# Mutating a minibinder against a sigma-70 factor

The target is a DNA-directed RNA polymerase sigma-70 factor from Micromonosporaceae.

Target sequence: MDPEGNLLIADGFTALYDEHARTLYRYCARRVGPDLAEDAVAQTFLVAYERRHSYAQDQPPLPWLFGIATNVLNRHRRDEVRGYRALARTGTDPLLAPAAQESHATRTEERTDAHRRSRKVARVLAKLPRRQRDVLLLFAVAELSYAEIAEALDLPVGTVQSALHRARTKLRKSLEDEDR

Starting binder: KISKLIDIEFSSPEDQILYLIFQILLAIFAVDDPELMEKILEAIKKKGKTPEDYLQIFFKIINK

Modelled complex:
């Protein structure tokens, strides 16, 4: 029996979980919803535990954890994209549209326009290549710097910058076309 | 972000995605413009209750 090894590993890893689990949950839940996020966070820390000896102790752990979480979330990519496509269809699907449009007393022209633009954004998100979507969401939701995203995804910083630029361009073009 | 601790009740999967879209739009259009960011967040504090409200406010302000 090795009580020193088990106690030291359990204490150190518990502190890592306690410090970061909520931040990772927020990121996962924003991408795949609360139910799948619970599973994704648990899986993230299981993988982190399995790889704990590969972690460079002189580096901040959060980018490393976000990298693991982003790979775990890839298992739910179809569910993530399905959500975006469902939102993109809401106003044009006969099954969804007729019931929703019967009570428009509280809606304004501005609110209807915001829904229309949001559906265009959802359509773009559904079509983004994985790298562009991962970089965009780490930037926008996890609020990581370019350098932190590069560390998380094991990419050159220039690749991160290019992926974000391409995602931004697609989103801006989608909204620009609507304004014309 | 300033809004990272805002408690938002998600009544549906649609609201979760609408809030995500709002975060993305802030990151694309407002993150490097503190005056614009402050204007959006102030308006949301006064009038915003749902992700739909946040998006309506965002697009109204950006469209000027």
């Amino acid at each position: 029996m090795d009580p020193e090894g088990n106690l030291l590993i359990a204490d150190g890893f518990t502190a890592l979980y306690d410090e970061h689990a909520r931040t990772l949950y927020r990121y996962c839940a924003r991408r795949v919803g609360p139910d799948l996020a619970e599973d994704a966070v648990a899986q993230t820390f299981l993988v982190a535990y399995e790889r704990r000896h590969s972690y460079a102790q002189d580096q901040p752990p959060l980018p490393w954890l976000f990298g693991i979480a982003t790979n775990v979330l890839n298992r739910h990519r179809r569910d993530e994209v399905r959500g975006y496509r469902a939102l993109a269809r809401t106003g044009t699907d006969p099954l969804l549209a007729p019931a929703a449009q019967e009570s428009h007393a509280t809606r304004t022209e501005e609110r209807t326009d915001a829904h229309r633009r949001s559906r265009k954004v959802a359509r773009v998100l559904a079509k983004l290549p994985r790298r562009q979507r991962d970089v965009l969401l780490l930037f926008a939701v996890a609020e990581l710097s370019y350098a932190e995203i590069a560390e998380a995804l094991d990419l050159p910083v220039g690749t991160v910058q290019s992926a974000l630029h391409r995602a931004r361009t697609k989103l801006r073009k989608s909204l620009e076309d609507e304004d014309r | 972000k300033i809004s990272k601790l805002i408690d938002i009740e998600f009544s549906s999967p649609e609201d979760q995605i609408l809030y995500l879209i709002f975060q993305i739009l802030l990151a694309i259009f407002a993150v490097d413009d503190p005056e614009l960011m402050e204007k959006i967040l102030e308006a949301i504090k006064k009038k915003g209750k749902t992700p739909e409200d946040y998006l309506q406010i965002f697009f109204k302000i950006i469209n000027k």

All structures and changes in binding described here are computational predictions, not laboratory measurements.

## 1. Tyr19→Trp + Ile21→Arg + Phe59→Val + Lys60→Met

With these binder mutations, predicted affinity falls sharply, and the starting design remains the incumbent. No reliable pose emerges, so only the old contacts offer clues. Binder Tyr19 lies against target Arg30, Ile21 against target Ser118, Val121 and Ala122, and Phe59 against target Ala114, Arg117 and Leu175, while Lys60 pairs with target Glu110. Arginine on Ile21's largely nonpolar patch is one plausible liability.

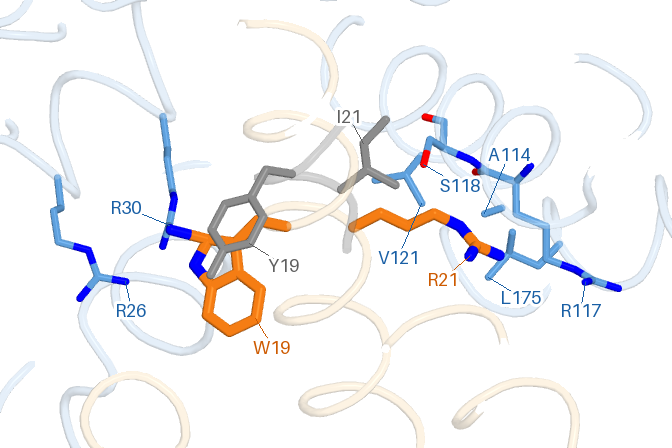
Ile21→Arg and Tyr19→Trp near target Arg30, Ser118 and Val121, with old side chains gray, new ones orange and target residues blue. The close-ups each come from a single predicted structure, whose polar contacts are dashed; a bond that most other predictions lack is treated as absent in the text.

## 2. Gln16→Pro + Gln23→Tyr + Phe29→His

Predicted affinity falls. Binder Gln16 hydrogen-bonds to the target backbone at Ala29 and Arg30, which proline, lacking a donor, cannot do. Binder Tyr23 keeps a hydrogen bond to target Arg30 and adds contact with Val141. Where binder Phe29 rests on target Arg172 and Leu175, the more polar histidine only grazes the leucine.

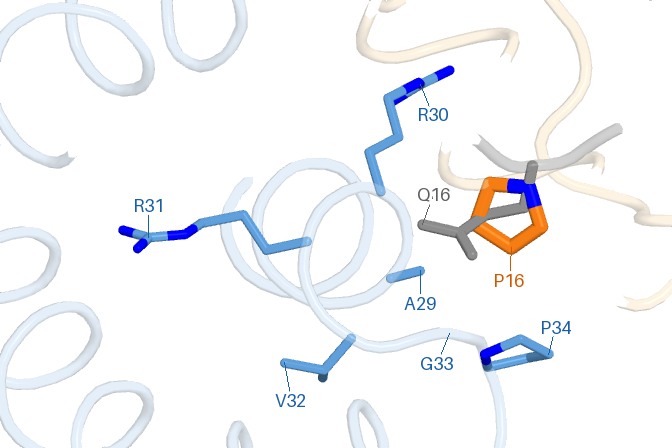
Gln16→Pro beside target Ala29, Arg30 and Gly33.

## 3. Glu52→Asp + Leu55→Lys + Phe59→His

The mutant suffers a large fall in predicted affinity. The binder shifts, and its shorter Asp52 loses glutamate's bonds to target Arg111 and His115. Binder Lys55 gives up a faint contact, and His59 leaves the target's Ala114, Arg117 and Leu175 patch. Both replace hydrophobic side chains on the binder's fourth helix, which may unsettle its seating.

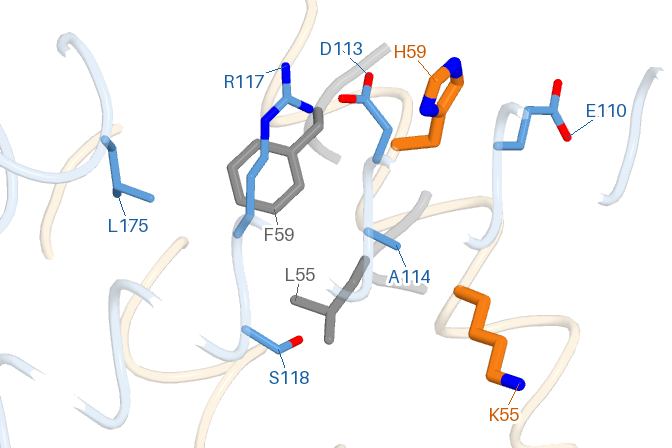
Phe59→His and Leu55→Lys near target Ala114, Arg117 and Leu175.

## 4. Ile8→Lys + Gln16→Asn + Ile28→Thr

Predicted affinity rises, and this mutant becomes the incumbent. Binder Asn16, a shorter amide, keeps the bonds to the target backbone and also engages the side chain of target Arg30. Binder Thr28 trades packing on target Leu171 for packing on Arg168, retaining a backbone bond to Arg172. Binder position 8 makes no lasting contact either way. The binder's Ser3 and Ile6 gain hydrogen bonds to target Glu143 and Arg30, respectively. A richer polar network may explain the rise, though no single mutation can be credited.

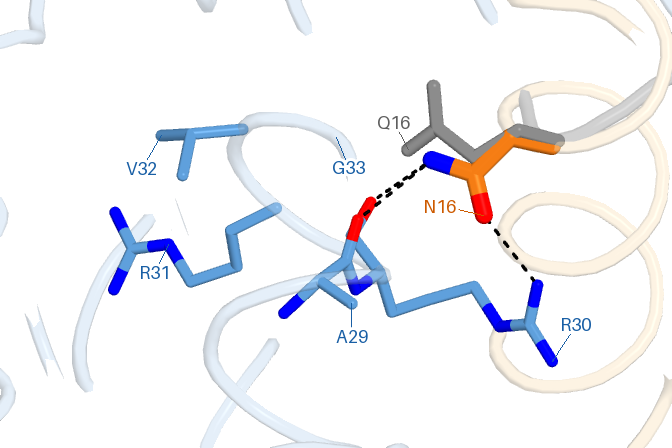
Gln16→Asn beside target Ala29 and Arg30.

## 5. Phe10→Tyr + Pro13→Lys + Leu20→Gln + Lys60→Ile

Predicted affinity rises, so all four mutations are carried forward in a new incumbent. Binder Tyr10 extends phenylalanine's contact with target Ala29 and Pro34 to Tyr25, Arg26 and Arg30. Binder Gln20 gives up leucine's contact with target Leu137 but hydrogen-bonds to Tyr84 and the Arg30 backbone, suggesting that this site suits an amide. The binder's Lys13 merely brushes target Asp79 and Gly83, while its Ile60 settles against target Glu110.

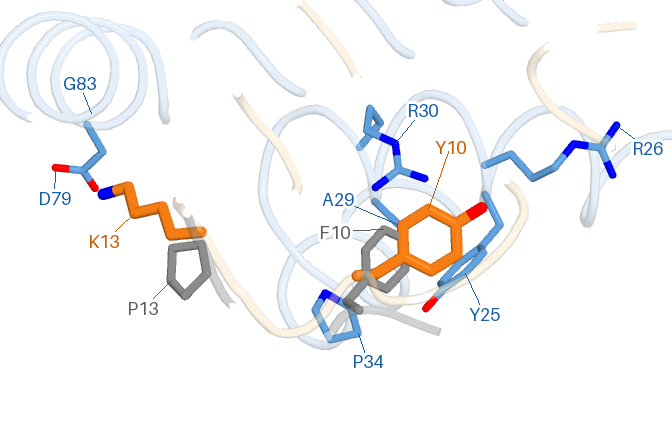
Phe10→Tyr and Pro13→Lys with target Tyr25, Arg26, Arg30, Pro34 and Asp79.

## 6. Asn16→Glu + Ala27→Gly + Glu52→Ile + Asp53→Thr

Relative to the new incumbent, predicted affinity falls. Binder Glu16 forms a salt bridge with target Arg30 but cannot donate asparagine's hydrogen bond to the Ala29 backbone. Binder Gly27 loses the methyl group that touches target Phe139 and Ala140, and Thr53 loses the salt bridge to target Arg111. New packing by binder Ile52 on target Ala114 and His115 apparently does not compensate.

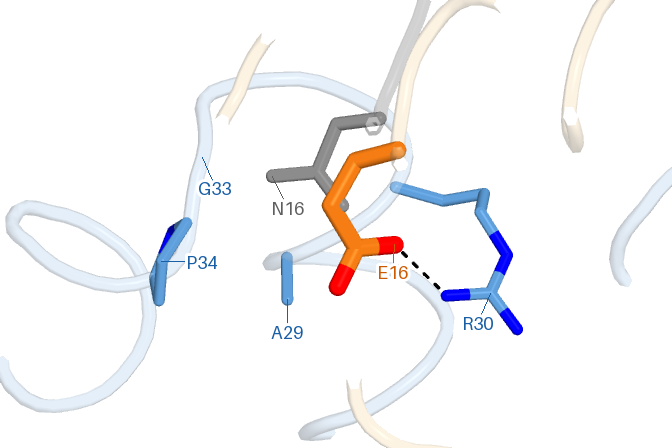
Asn16→Glu next to target Ala29 and Arg30.

## 7. Glu9→Lys + Tyr10→Leu + Lys13→Asn

These mutations lower predicted affinity. Binder Leu10 barely reaches target Pro34, whereas tyrosine spreads from Tyr25 to Pro34. Binder residues 8 and 9 lose their backbone bonds to target Arg30, and Asn13 remains peripheral. The loop may need a broad ring, and lysine at position 9 may be unwelcome near the target's arginines.

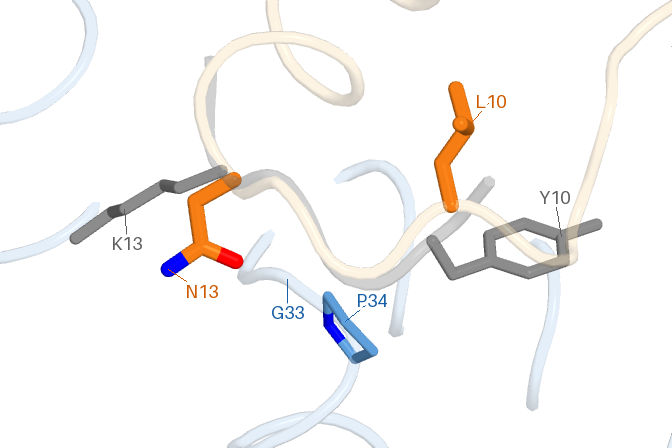
Tyr10→Leu and Lys13→Asn near target Gly33 and Pro34, with the old binder superposed on the new pose.

## 8. Lys1→Glu + Thr28→Ile + Phe29→His

Here predicted affinity falls. Binder Glu1 brings a negative charge close to target Glu143, and His29 makes only faint contact with target Arg172 and Leu175. Restoring binder Ile28 recovers packing on target Leu171 and a backbone bond to Arg168, so repulsion and the loss of phenylalanine seem likelier explanations.

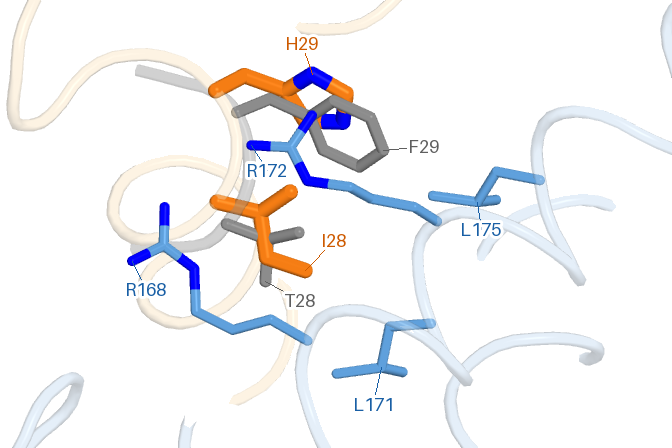
Thr28→Ile and Phe29→His beside target Arg168, Leu171, Arg172 and Leu175.

## 9. Ile24→Tyr + Thr28→Tyr + Phe29→Glu

Predicted affinity falls steeply, and no dependable complex is modelled. In the incumbent, binder Ile24 nestles among target Leu125, Leu136 and Leu171, with Thr28 and Phe29 against the helix carrying target Arg172. Two bulky tyrosines could crowd this region, while glutamate removes a hydrophobic partner for target Leu175.

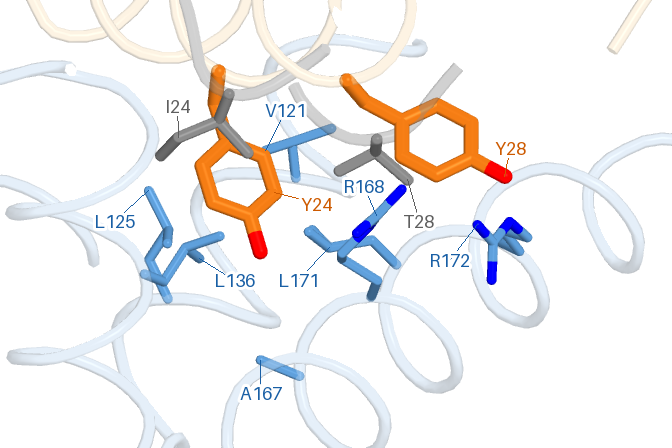
Thr28→Tyr and Ile24→Tyr near target Leu125, Leu136 and Leu171, with the mutant superposed on the incumbent's pose.

## 10. Asp7→Ser + Tyr10→Glu + Asp32→Glu + Leu55→Asn

The result is a fall in predicted affinity. Neutral Ser7 cannot keep the binder's salt bridges to target Arg22 and Arg26, and binder Glu10 retains none of tyrosine's contacts. Binder Glu32 still pairs with target Arg168, and position 55 remains marginal, which points toward the weakened loop.

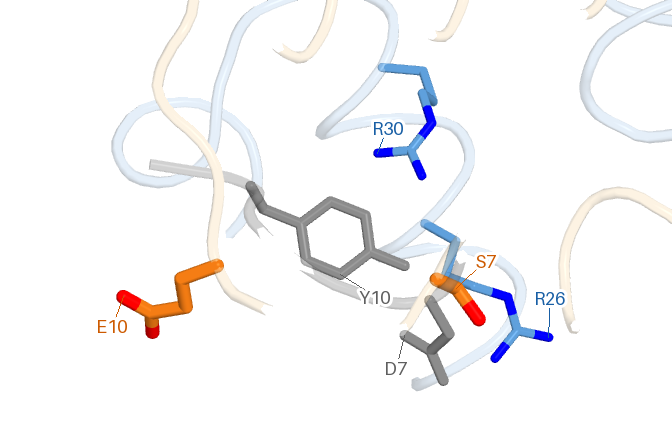
Tyr10→Glu and Asp7→Ser near target Arg26 and Arg30, with the old binder superposed on the new pose.

## 11. Ile2→Met + Glu14→Tyr + Asn16→Asp + Thr28→Ile

Predicted affinity falls with this combination. Binder Asp16, like glutamate earlier, gains a salt bridge to target Arg30 but loses the bond to the Ala29 backbone. Binder Met2 and Ile28 lose backbone bonds to target Glu143 and Arg172, respectively. Extra packing by binder Tyr14 on target Thr90 and Ile28 on target Leu171 seems not to offset these losses.

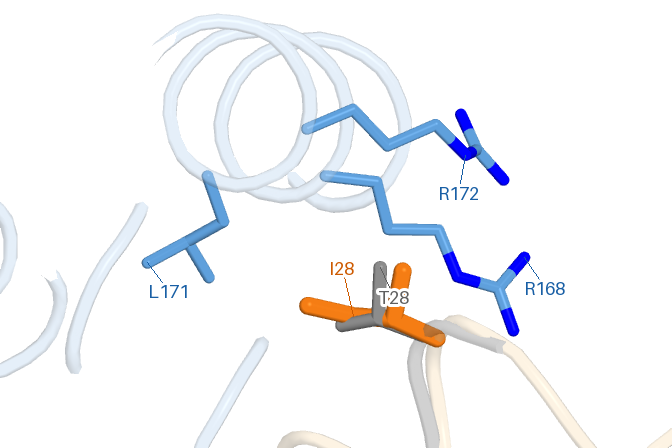
Thr28→Ile with target Arg168, Leu171 and Arg172.

## 12. Glu9→Ile + Gln20→Ile + Leu25→Ile + Asp32→Ser

This mutant has lower predicted affinity. The isoleucines all find packing: binder Ile9 on target Arg26, Ala29 and Arg30, Ile20 on target Arg30 and Val141, and Ile25 on target Val121. However, binder positions 9 and 20 lose their hydrogen bonds, and Ser32 drops the salt bridge to target Arg168. Those polar contacts may be worth more than the added packing.

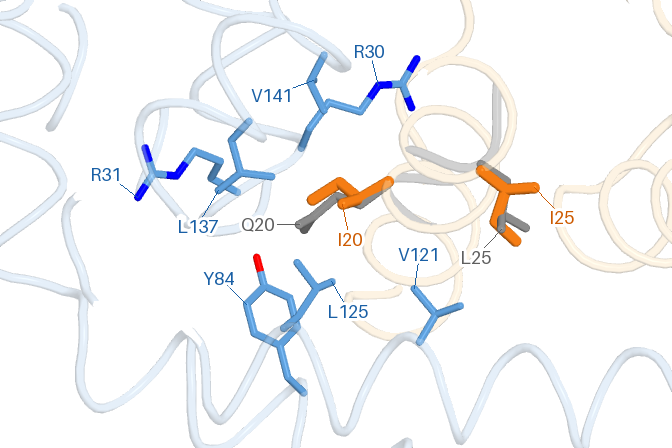
Gln20→Ile and Leu25→Ile near target Arg30, Tyr84, Val121 and Val141.

## 13. Ser3→Asn + Lys13→Ser + Gln23→Trp + Phe59→Glu

Predicted affinity falls a long way. Binder Asn3 adds hydrogen bonds to target Arg30 and Val141, Trp23 packs on the same pair, and Ser13 loses only a glancing contact. Binder Glu59 forms a salt bridge with target Arg117 but leaves Ala114. The binder's Asp7 also lets go of target Arg22 and Arg26. Losing the Phe59 ring may matter, as in mutants 1 and 3, but the contacts do not explain so large a fall.

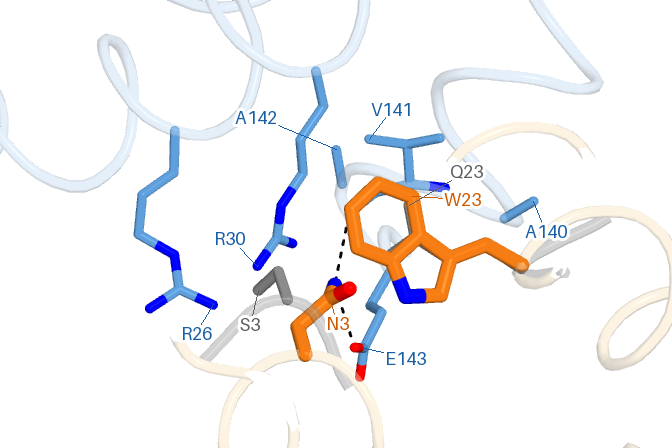
Ser3→Asn and Gln23→Trp near target Arg30, Val141 and Glu143.

## 14. Ser11→Ala + Leu18→Ile + Asp53→Asn

Despite conservative substitutions, predicted affinity falls. Binder Ile18, branched closer to the backbone than leucine, no longer reaches target Leu87. Binder Asn53 lacks the charge to pair with target Arg111, as threonine does in mutant 6. Binder position 11 just touches target Pro34 in both designs.

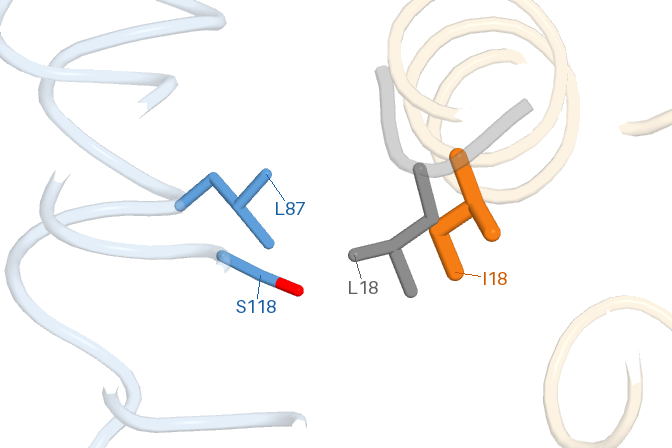
Leu18→Ile near target Leu87 and Ser118.

## 15. Gln23→Glu + Leu25→Arg + Asn63→Lys

Predicted affinity falls heavily, leaving no trustworthy pose. Each mutation introduces a charge. Binder Gln23 normally rests on target Ala140 and Val141, Leu25 skirts target Val121 and Leu175, and Asn63 hydrogen-bonds to target Arg117. The nonpolar surfaces may tolerate charge poorly, and binder Lys63 could be repelled by the arginine.

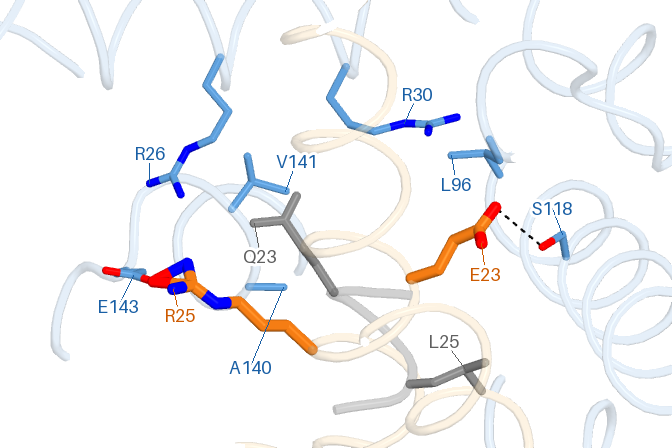
Gln23→Glu and Leu25→Arg near target Ser118, Ala140 and Val141.

## 16. Gln20→His + Phe29→Tyr + Leu55→Phe + Asn63→Gly

A large fall in predicted affinity follows. Binder His20 keeps the hydrogen bond to target Tyr84 but loses the one to the Arg30 backbone, and Gly63 cannot bond to target Arg117. Binder Tyr29 preserves phenylalanine's contacts, while Phe55 packs on target Ala114. The binder's loop contacts at Asp7, Lys8 and Tyr10 also weaken, but these changes only partly account for the size of the fall.

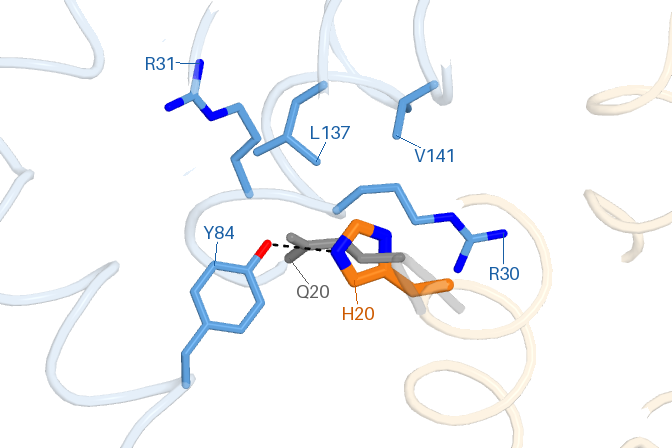
Gln20→His between target Arg30 and Tyr84.

## The best design and what the target favors

Mutant 5 is the best design overall. It carries Ile8→Lys + Phe10→Tyr + Pro13→Lys + Gln16→Asn + Leu20→Gln + Ile28→Thr + Lys60→Ile, with a confidently modelled interface and higher predicted affinity than the start.

Final binder: KISKLIDKEYSSKEDNILYQIFQILLATFAVDDPELMEKILEAIKKKGKTPEDYLQIFFIIINK

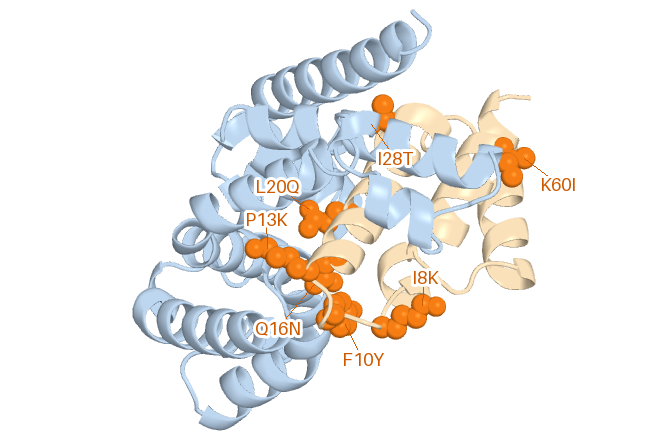
The final complex, with the target pale blue, the binder pale orange and side chains that differ from the start as orange spheres.

Because mutations always come in groups, preferences at single positions are inferences. The predictions favor a hydrophobic face on the binder's second helix: Ile17 and Leu18 against target Leu87, Ile21 against target Val121, Ile24 among the target's leucines, and Ala27 against target Phe139. They also favor phenylalanine at binder positions 29 and 59, where every replacement accompanies a fall, and a compact threonine at 28.

Around target Arg30, the predictions favor neutral amides at binder positions 16 and 20, able to donate hydrogen bonds to the target backbone, and a broad tyrosine at 10. Aspartates at binder positions 7, 53 and 32 meet target Arg22 and Arg26, Arg111, and Arg168, respectively, while binder Asn63 bonds to target Arg117.

The predictions disfavor charge or added bulk on the hydrophobic face, an acid near target Glu143, and trading backbone hydrogen bonds for new salt bridges or packing. Many weaker mutants also loosen the binder's loop at positions 7 to 10, even when mutated elsewhere, so its hold on the target appears worth preserving.